A phenylalanine in a glycine-rich loop is the landmark of this site on a glutaredoxin domain-containing protein from Bacillaceae. The binder is an 89-residue minibinder. All structures and outcomes here are model predictions, not experimental findings.

Target: MSKKDVLIYISSNCQRNNRLLDQLDEWDINYEKKNVTENPEYMKELQGKGIFGTPVTFIDGEPILGMQKSKLKHALGIGKQSFGKN

Starting binder: MRELVEELIRAVERGASDDELTRIMFRIGDAAMDILDRPPDSITLEEARAHAELFRELEEKAKAAGREIDFFFGRLVRSEYEDLVRKLQ

In silico complex, binder last:
């Protein structure tokens, strides 16, 4: 399994966050999580990166907005790929 | 989405505070992520193209106003819609 540097910015009480984290757990992905609602310093970090929304997943420093499953799979090296039938 | 992007453009043009611009940008980001999280077959090709063009307009206005940080976020969102257009073609 490829070792990727996975960092996720999330916010509290957002159902998109829960679905994203559940999916990454299902894929057995190790990730670091930063909650911007609970920690204002993480909000400053995210804005300093020029990102104005959550969740956002950084994989080896490259941002993926929201829950884009096909992009996440590709960047994480999971399976052969999504067939785009979704 | 158009209304939010137009609100941001007007706020940039009138020199709104960084706090106001930031609040509008997060509303746009939330709406954009709602669209991007939907299955591709729930979004039409024309809808995806319209959103890509809308964010292209935002990029142009932000660049003209010297707001490069706002330009990066707009480019990122536009790129996501352009990817969606390619997938739907």
């Amino acid at each position: 399994m490829s070792k990727k540097d996975v960092l996720i910015y999330i916010s509290s009480n957002c159902q998109r966050n829960n679905r994203l984290l559940d999916q990454l757990d299902e894929w057995d992905i190790n990730y670091e999580k930063k909650n911007v609602t609970e920690n204002p310093e993480y909000m400053k970090e995210l804005q300093g990166k020029g990102i104005f929304g959550t969740p956002v997943t950084f994989i080896d420093g490259e941002p993926i907005l929201g829950m884009q499953k096909s992009k996440l799979k590709h960047a994480l090296g999971i399976g052969k790929q999504s067939f785009g039938k979704n | 989405m158009r209304e939010l992007v137009e609100e941001l453009i007007r706020a940039v043009e009138r020199g709104a505070s960084d706090d106001e611009l930031t609040r509008i940008m997060f509303r746009i980001g939330d709406a954009a992520m709602d669209i991007l999280d939907r299955p591709p077959d729930s979004i039409t090709l024309e809808e995806a193209r319209a959103h890509a063009e809308l964010f292209r307009e935002l990029e142009e206005k932000a660049k003209a106003a010297g707001r490069e940080i706002d330009f990066f976020f707009g480019r990122l969102v536009r790129s996501e819609y352009e990817d969606l257009v390619r997938k739907l073609q």

Mutations always refer to the binder. Each step builds on, and is compared with, the best design so far.

## Step 1: T22, M33, V77

Binder T22 touches target F52, M33 spans target R16, G53, T54, L65 and G66, and V77 has no steady partner. Is T22->W/M33->T/V77->A predicted to bind better, worse or the same?

Worse. The model finds no reliable pose, so contacts cannot explain the loss.

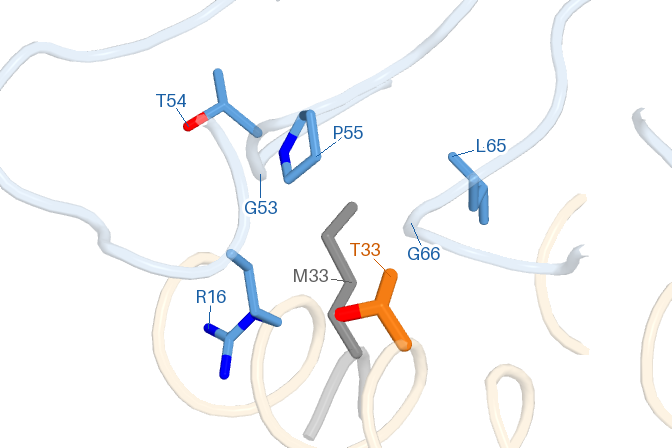
M33->T near target R16, G53 and L65, with the old side chain gray, the new one orange and the target blue. Each close-up shows one of several predicted models, with close polar atoms joined by dashes; only those that persist from model to model count as bonds in the text.

## Step 2: T22, V77, E80

Binder E80 rests on target L65, hydrogen-bonds to Q68 and forms a salt bridge with K71. Is T22->L/V77->F/E80->Y expected to bind worse?

Yes, far worse. The pose is uncertain, and no mutation can be singled out.

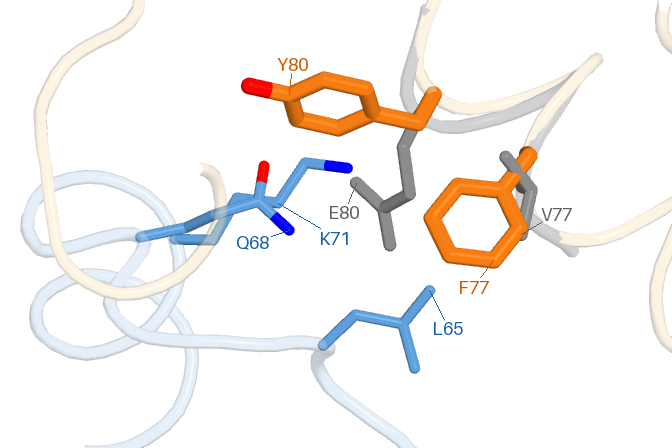
E80->Y/V77->F, overlaid on the earlier pose, near target L65, Q68 and K71.

## Step 3: F73, V77, E80

Binder F73 lies against target G50, I51 and F52. Following F73->H/V77->A/E80->L, how does predicted binding compare?

It is weaker, again without a dependable pose. Losing both a greasy ring and an acid may contribute.

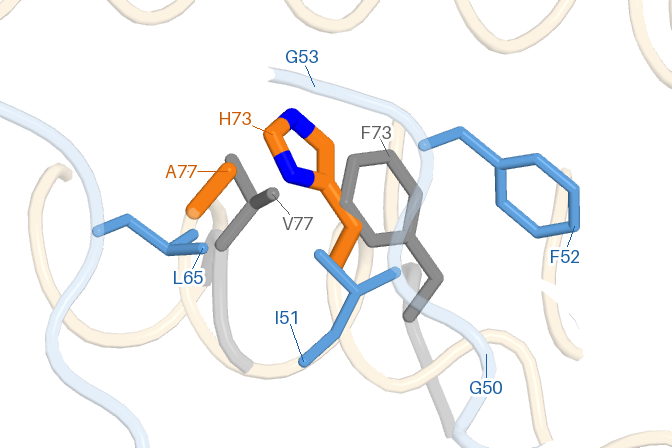
F73->H/V77->A near target G50, I51, F52 and L65.

## Step 4: P40, E80

Binder P40 sits in a loop without steady target contact. Is P40->M/E80->D likely to hurt the interaction?

No, it probably stays the same, so the starting design stands. D80 retains target Q68 and K71 but leaves L65, which binder F73 picks up. A shorter acid apparently suffices.

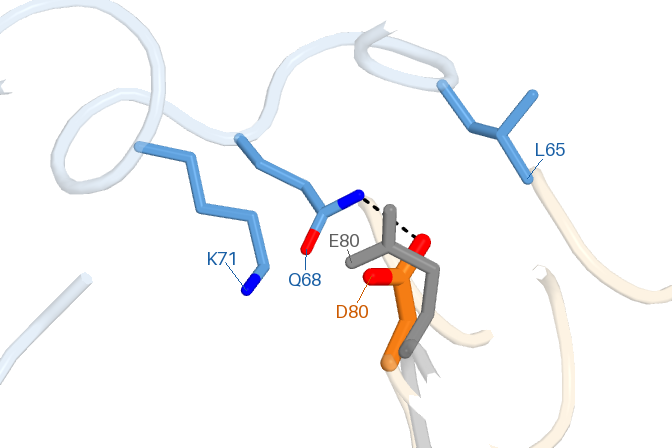
E80->D near target L65, Q68 and K71.

## Step 5: M33, E80

Binder M33 reaches across the site, and E80 pairs with target K71. In the model, does M33->F/E80->R tighten or loosen the complex?

It loosens it, leaving no trustworthy pose. Arginine may repel that lysine, though the new ring could also be responsible.

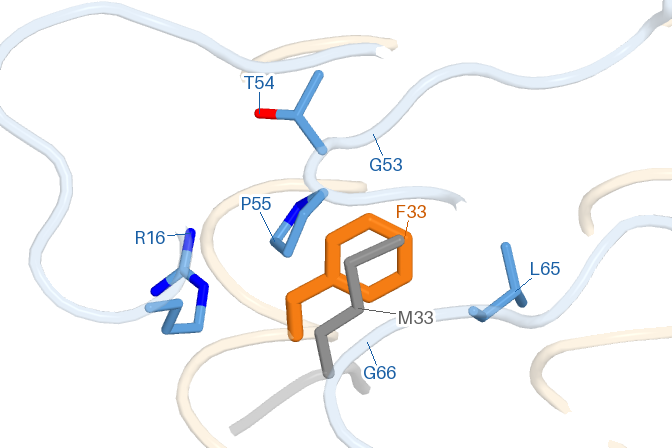
M33->F near target R16, G53, T54 and L65.

## Step 6: D37, F72

Binder D37 pairs with target R16 and hydrogen-bonds to M67's backbone, while F72 touches target G50. Which way, if any, would D37->E/F72->L move predicted binding?

Sharply upward, and both mutations carry forward. E37 gives up the backbone bond but bridges target R16 and R19, and L72 meets target K49. The longer acid's reach may help, though credit cannot be divided.

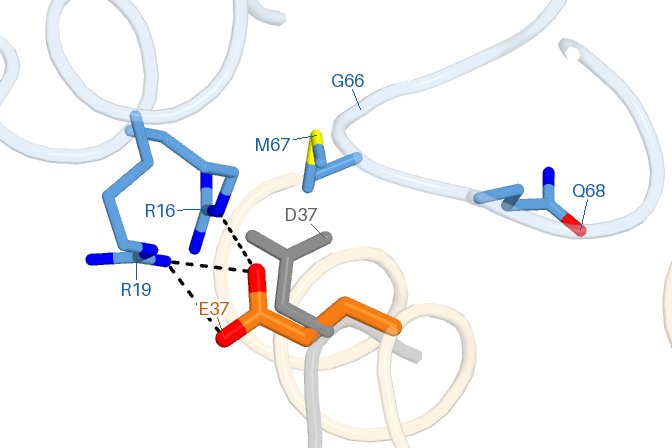
D37->E near target R16, R19 and M67.

## Step 7: F26, E37, G74

Binder F26 covers target M43, Q47, F52 and G53, E37 holds both arginines, and G74 has no steady partner. Is F26->M/E37->D/G74->A modelled as better, worse or the same?

Worse. D37 keeps both salt bridges, but M26 loses target Q47 and G53. A flat ring may cover this loop better.

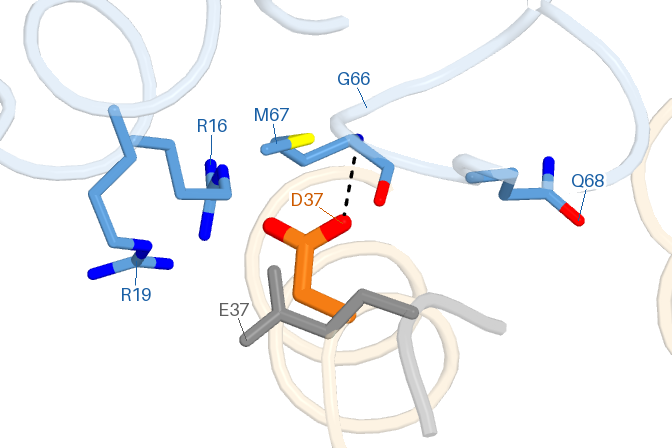
E37->D near target R16, R19 and M67.

## Step 8: G29, E37, V77

Binder G29 only grazes target F52, E37 bridges target R16 and R19, and V77 lacks a partner. Is G29->M/E37->D/V77->L predicted to bind worse?

No, better, and all three stay. M29 settles on target I51 and F52, plausibly filling a hydrophobic gap, while L77 brushes target L65. D37 drops target R19 but regains the M67 backbone bond, so the second arginine seems dispensable.

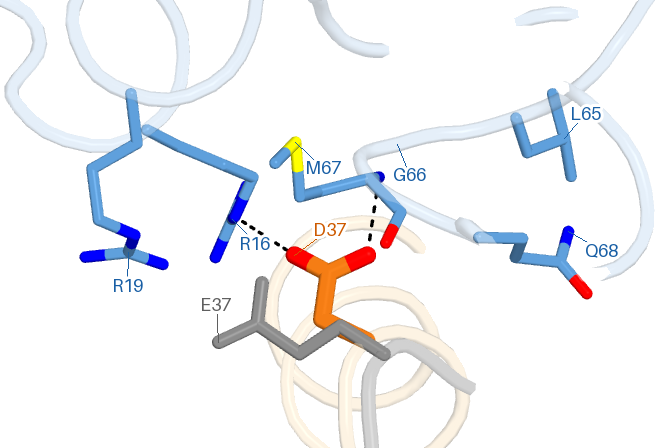
E37->D near target R16, R19, G66 and M67.

## Step 9: M29, A48, L76

Binder M29 touches target I51 and F52, L76 touches target I51 and L65, and A48 has no steady contact. After M29->Y/A48->I/L76->Y, how does modelled binding compare?

It is far weaker. Y29 gains contacts, including a hydrogen bond to target P55's backbone, but binder M33 loses target R16, G53 and T54. Y76 trades target L65 for P63. The rings may crowd the interface.

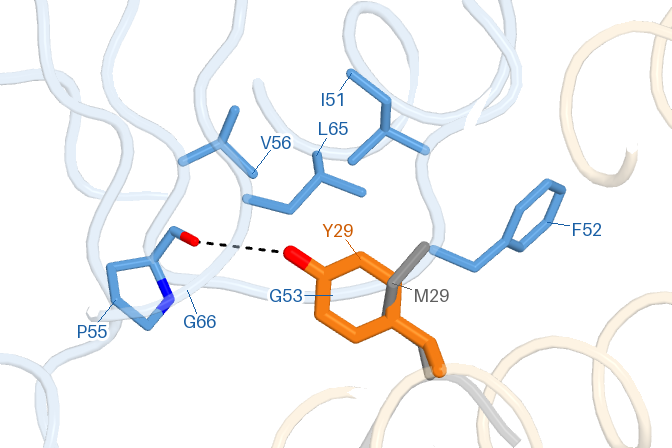
M29->Y near target I51, F52, P55 and L65.

## Step 10: L36, L76, E80

Binder L36 leans on target Q68, while L76 and E80 share target L65. Is L36->I/L76->E/E80->M likely to hurt?

Yes, the model expects so. I36 keeps its partner, but E76 scarcely reaches the target and M80 retains only target L65. Charge and grease seem to have swapped into unsuitable places.

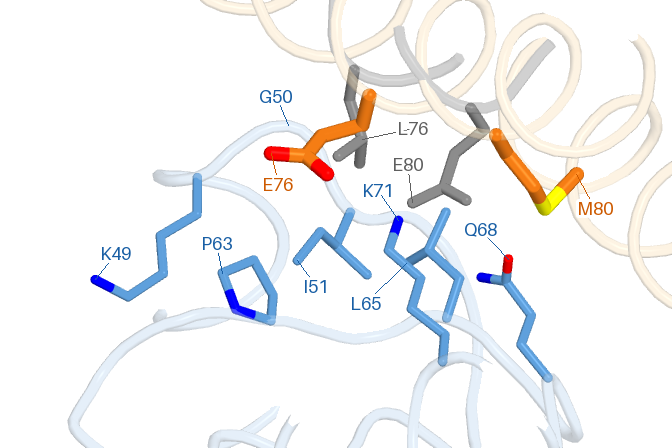
E80->M/L76->E near target I51, L65, Q68 and K71.

## Step 11: L36, F73, D83

Binder L36 touches target Q68, F73 covers target G50 and F52, and D83 pairs with target K71. Does L36->K/F73->Q/D83->W tighten or loosen the modelled complex?

It loosens it. K36 keeps its contact, W83 replaces the salt bridge with packing, and Q73 just skims the loop, which probably prefers a nonpolar partner.

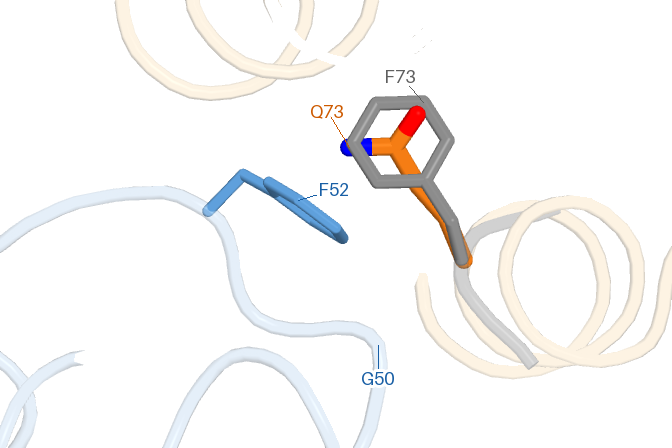
F73->Q near target G50 and F52.

## Step 12: D30, D37, E80

Binder D30 and D37 form salt bridges with target R16, and E80 with target K71. Where would D30->E/D37->M/E80->Q move predicted binding?

Downward. Q80 still makes hydrogen bonds and M37 still packs, but E30 hardly reaches target R16. All three salt bridges vanish, the likeliest explanation.

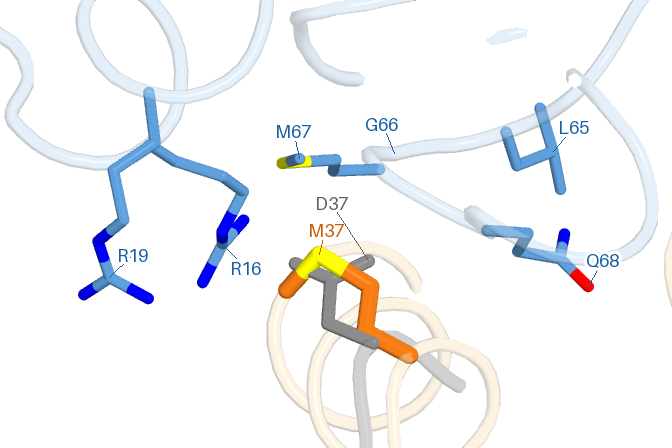
D37->M near target R16, G66 and M67.

## Step 13: H51, F71, Y81

None of these binder residues steadily touches the target. Is H51->Y/F71->K/Y81->F predicted to be better, worse or the same?

Better, and all three are kept. The replacements have no steady target contacts either, so the gain is unexplained; it may arise within the binder's fold.

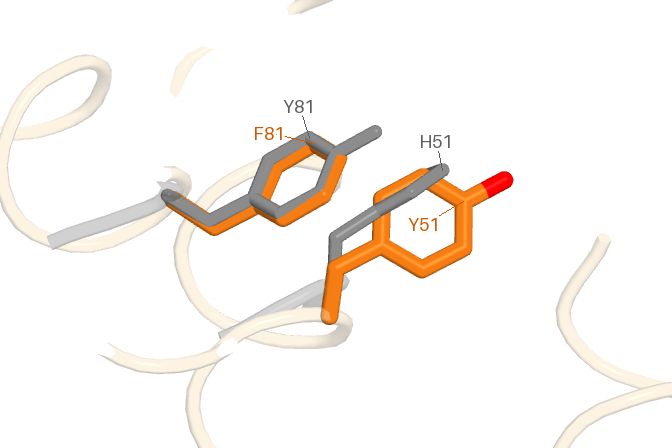
H51->Y/Y81->F, with no target residue close enough to draw.

## Step 14: L36, L72, E80

Binder L36 touches target Q68, L72 touches target K49, and E80 engages target L65, Q68 and K71. Is L36->R/L72->E/E80->T expected to bind worse?

Yes. E72 shifts to target G50, while R36 and T80 make only glancing contacts. Losing the salt bridge to target K71 may matter.

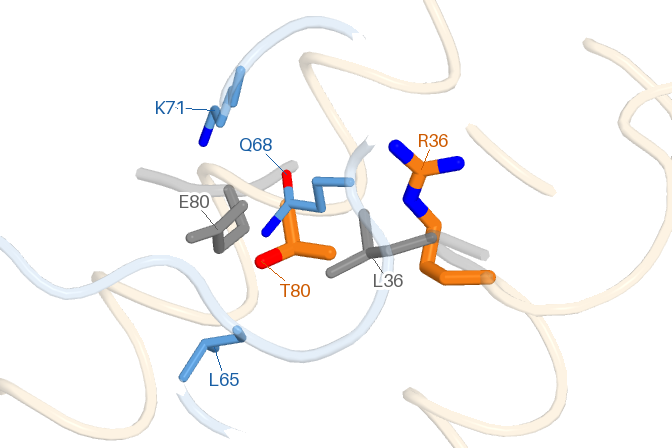
E80->T/L36->R near target L65, Q68 and K71.

## Step 15: M25, I69, L72

Binder M25 and I69 flank target F52, and L72 rests on target K49. Following M25->E/I69->V/L72->E, how does predicted binding compare?

It is comparable, and nothing is adopted. E25 and V69 keep target F52, and E72 again meets target G50. This tolerance points toward positions 36 and 80 in the previous loss.

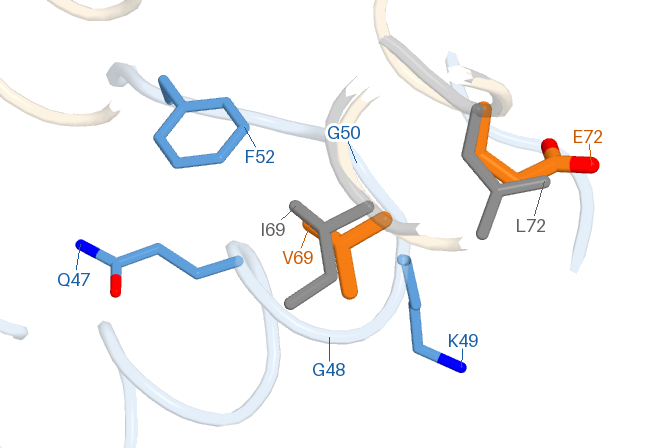
I69->V/L72->E near target K49, G50 and F52.

## Step 16: T22, M33, D83

Binder T22 touches target F52, M33 stretches from target R16 to G66, and D83 pairs with target K71. Is T22->F/M33->I/D83->W likely to hurt?

No, predicted binding holds level, and the best design so far remains. I33 keeps only target R16, and W83 lies against target K71. F22 adds target Q47, perhaps compensating.

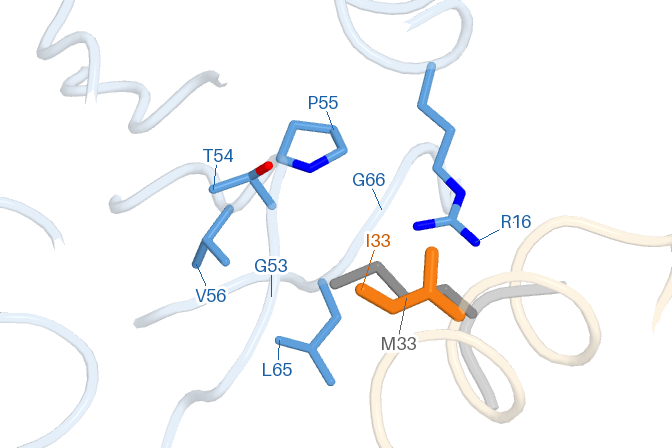
M33->I near target R16, G53, T54 and L65.

## Step 17: M29, D41, F81

Binder M29 covers target I51 and F52, while D41 and F81 lack steady partners. In the model, does M29->G/D41->K/F81->Y tighten or loosen the complex?

It loosens it. G29 only grazes target F52, and binder M33 loses target G66. A reopened gap would fit step 8, though K41 and Y81 could contribute indirectly.

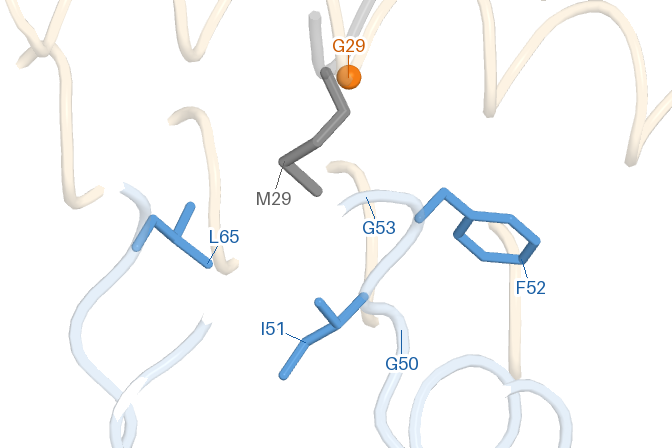
M29->G near target I51, F52 and L65.

## What the predictions favor

The best design overall comes from step 13 and is predicted to bind far better than the start. It carries G29->M/H51->Y/F71->K/F72->L/V77->L/Y81->F.

Final binder: MRELVEELIRAVERGASDDELTRIMFRIMDAAMDILDRPPDSITLEEARAYAELFRELEEKAKAAGREIDKLFGRLLRSEFEDLVRKLQ

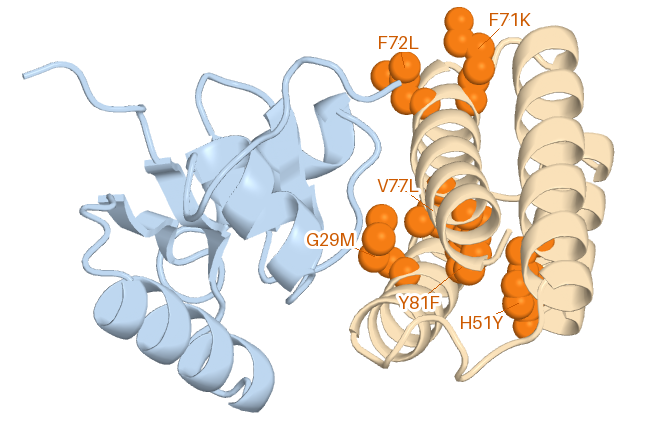
The final complex, target pale blue and binder pale orange, with changed side chains as orange spheres.

The predictions favor a hydrophobic cover over target I51, F52 and L65: phenylalanine at binder positions 26 and 73, methionine at 29 and leucine at 76. Methionine at 33 gives broad coverage, although one isoleucine variant holds level.

Around that core, they favor acids: binder D30 and D34 facing target R16, either acid at 80 facing target Q68 and K71, and either acid at 37, although the final D37 only packs against target M67. Binder positions 25, 69, 72 and 83 look more tolerant.

Avoid paired tyrosines at binder positions 29 and 76, polar side chains at 73 or 76, and removing the acid at 80. Because mutations always come in groups, these preferences remain inferences.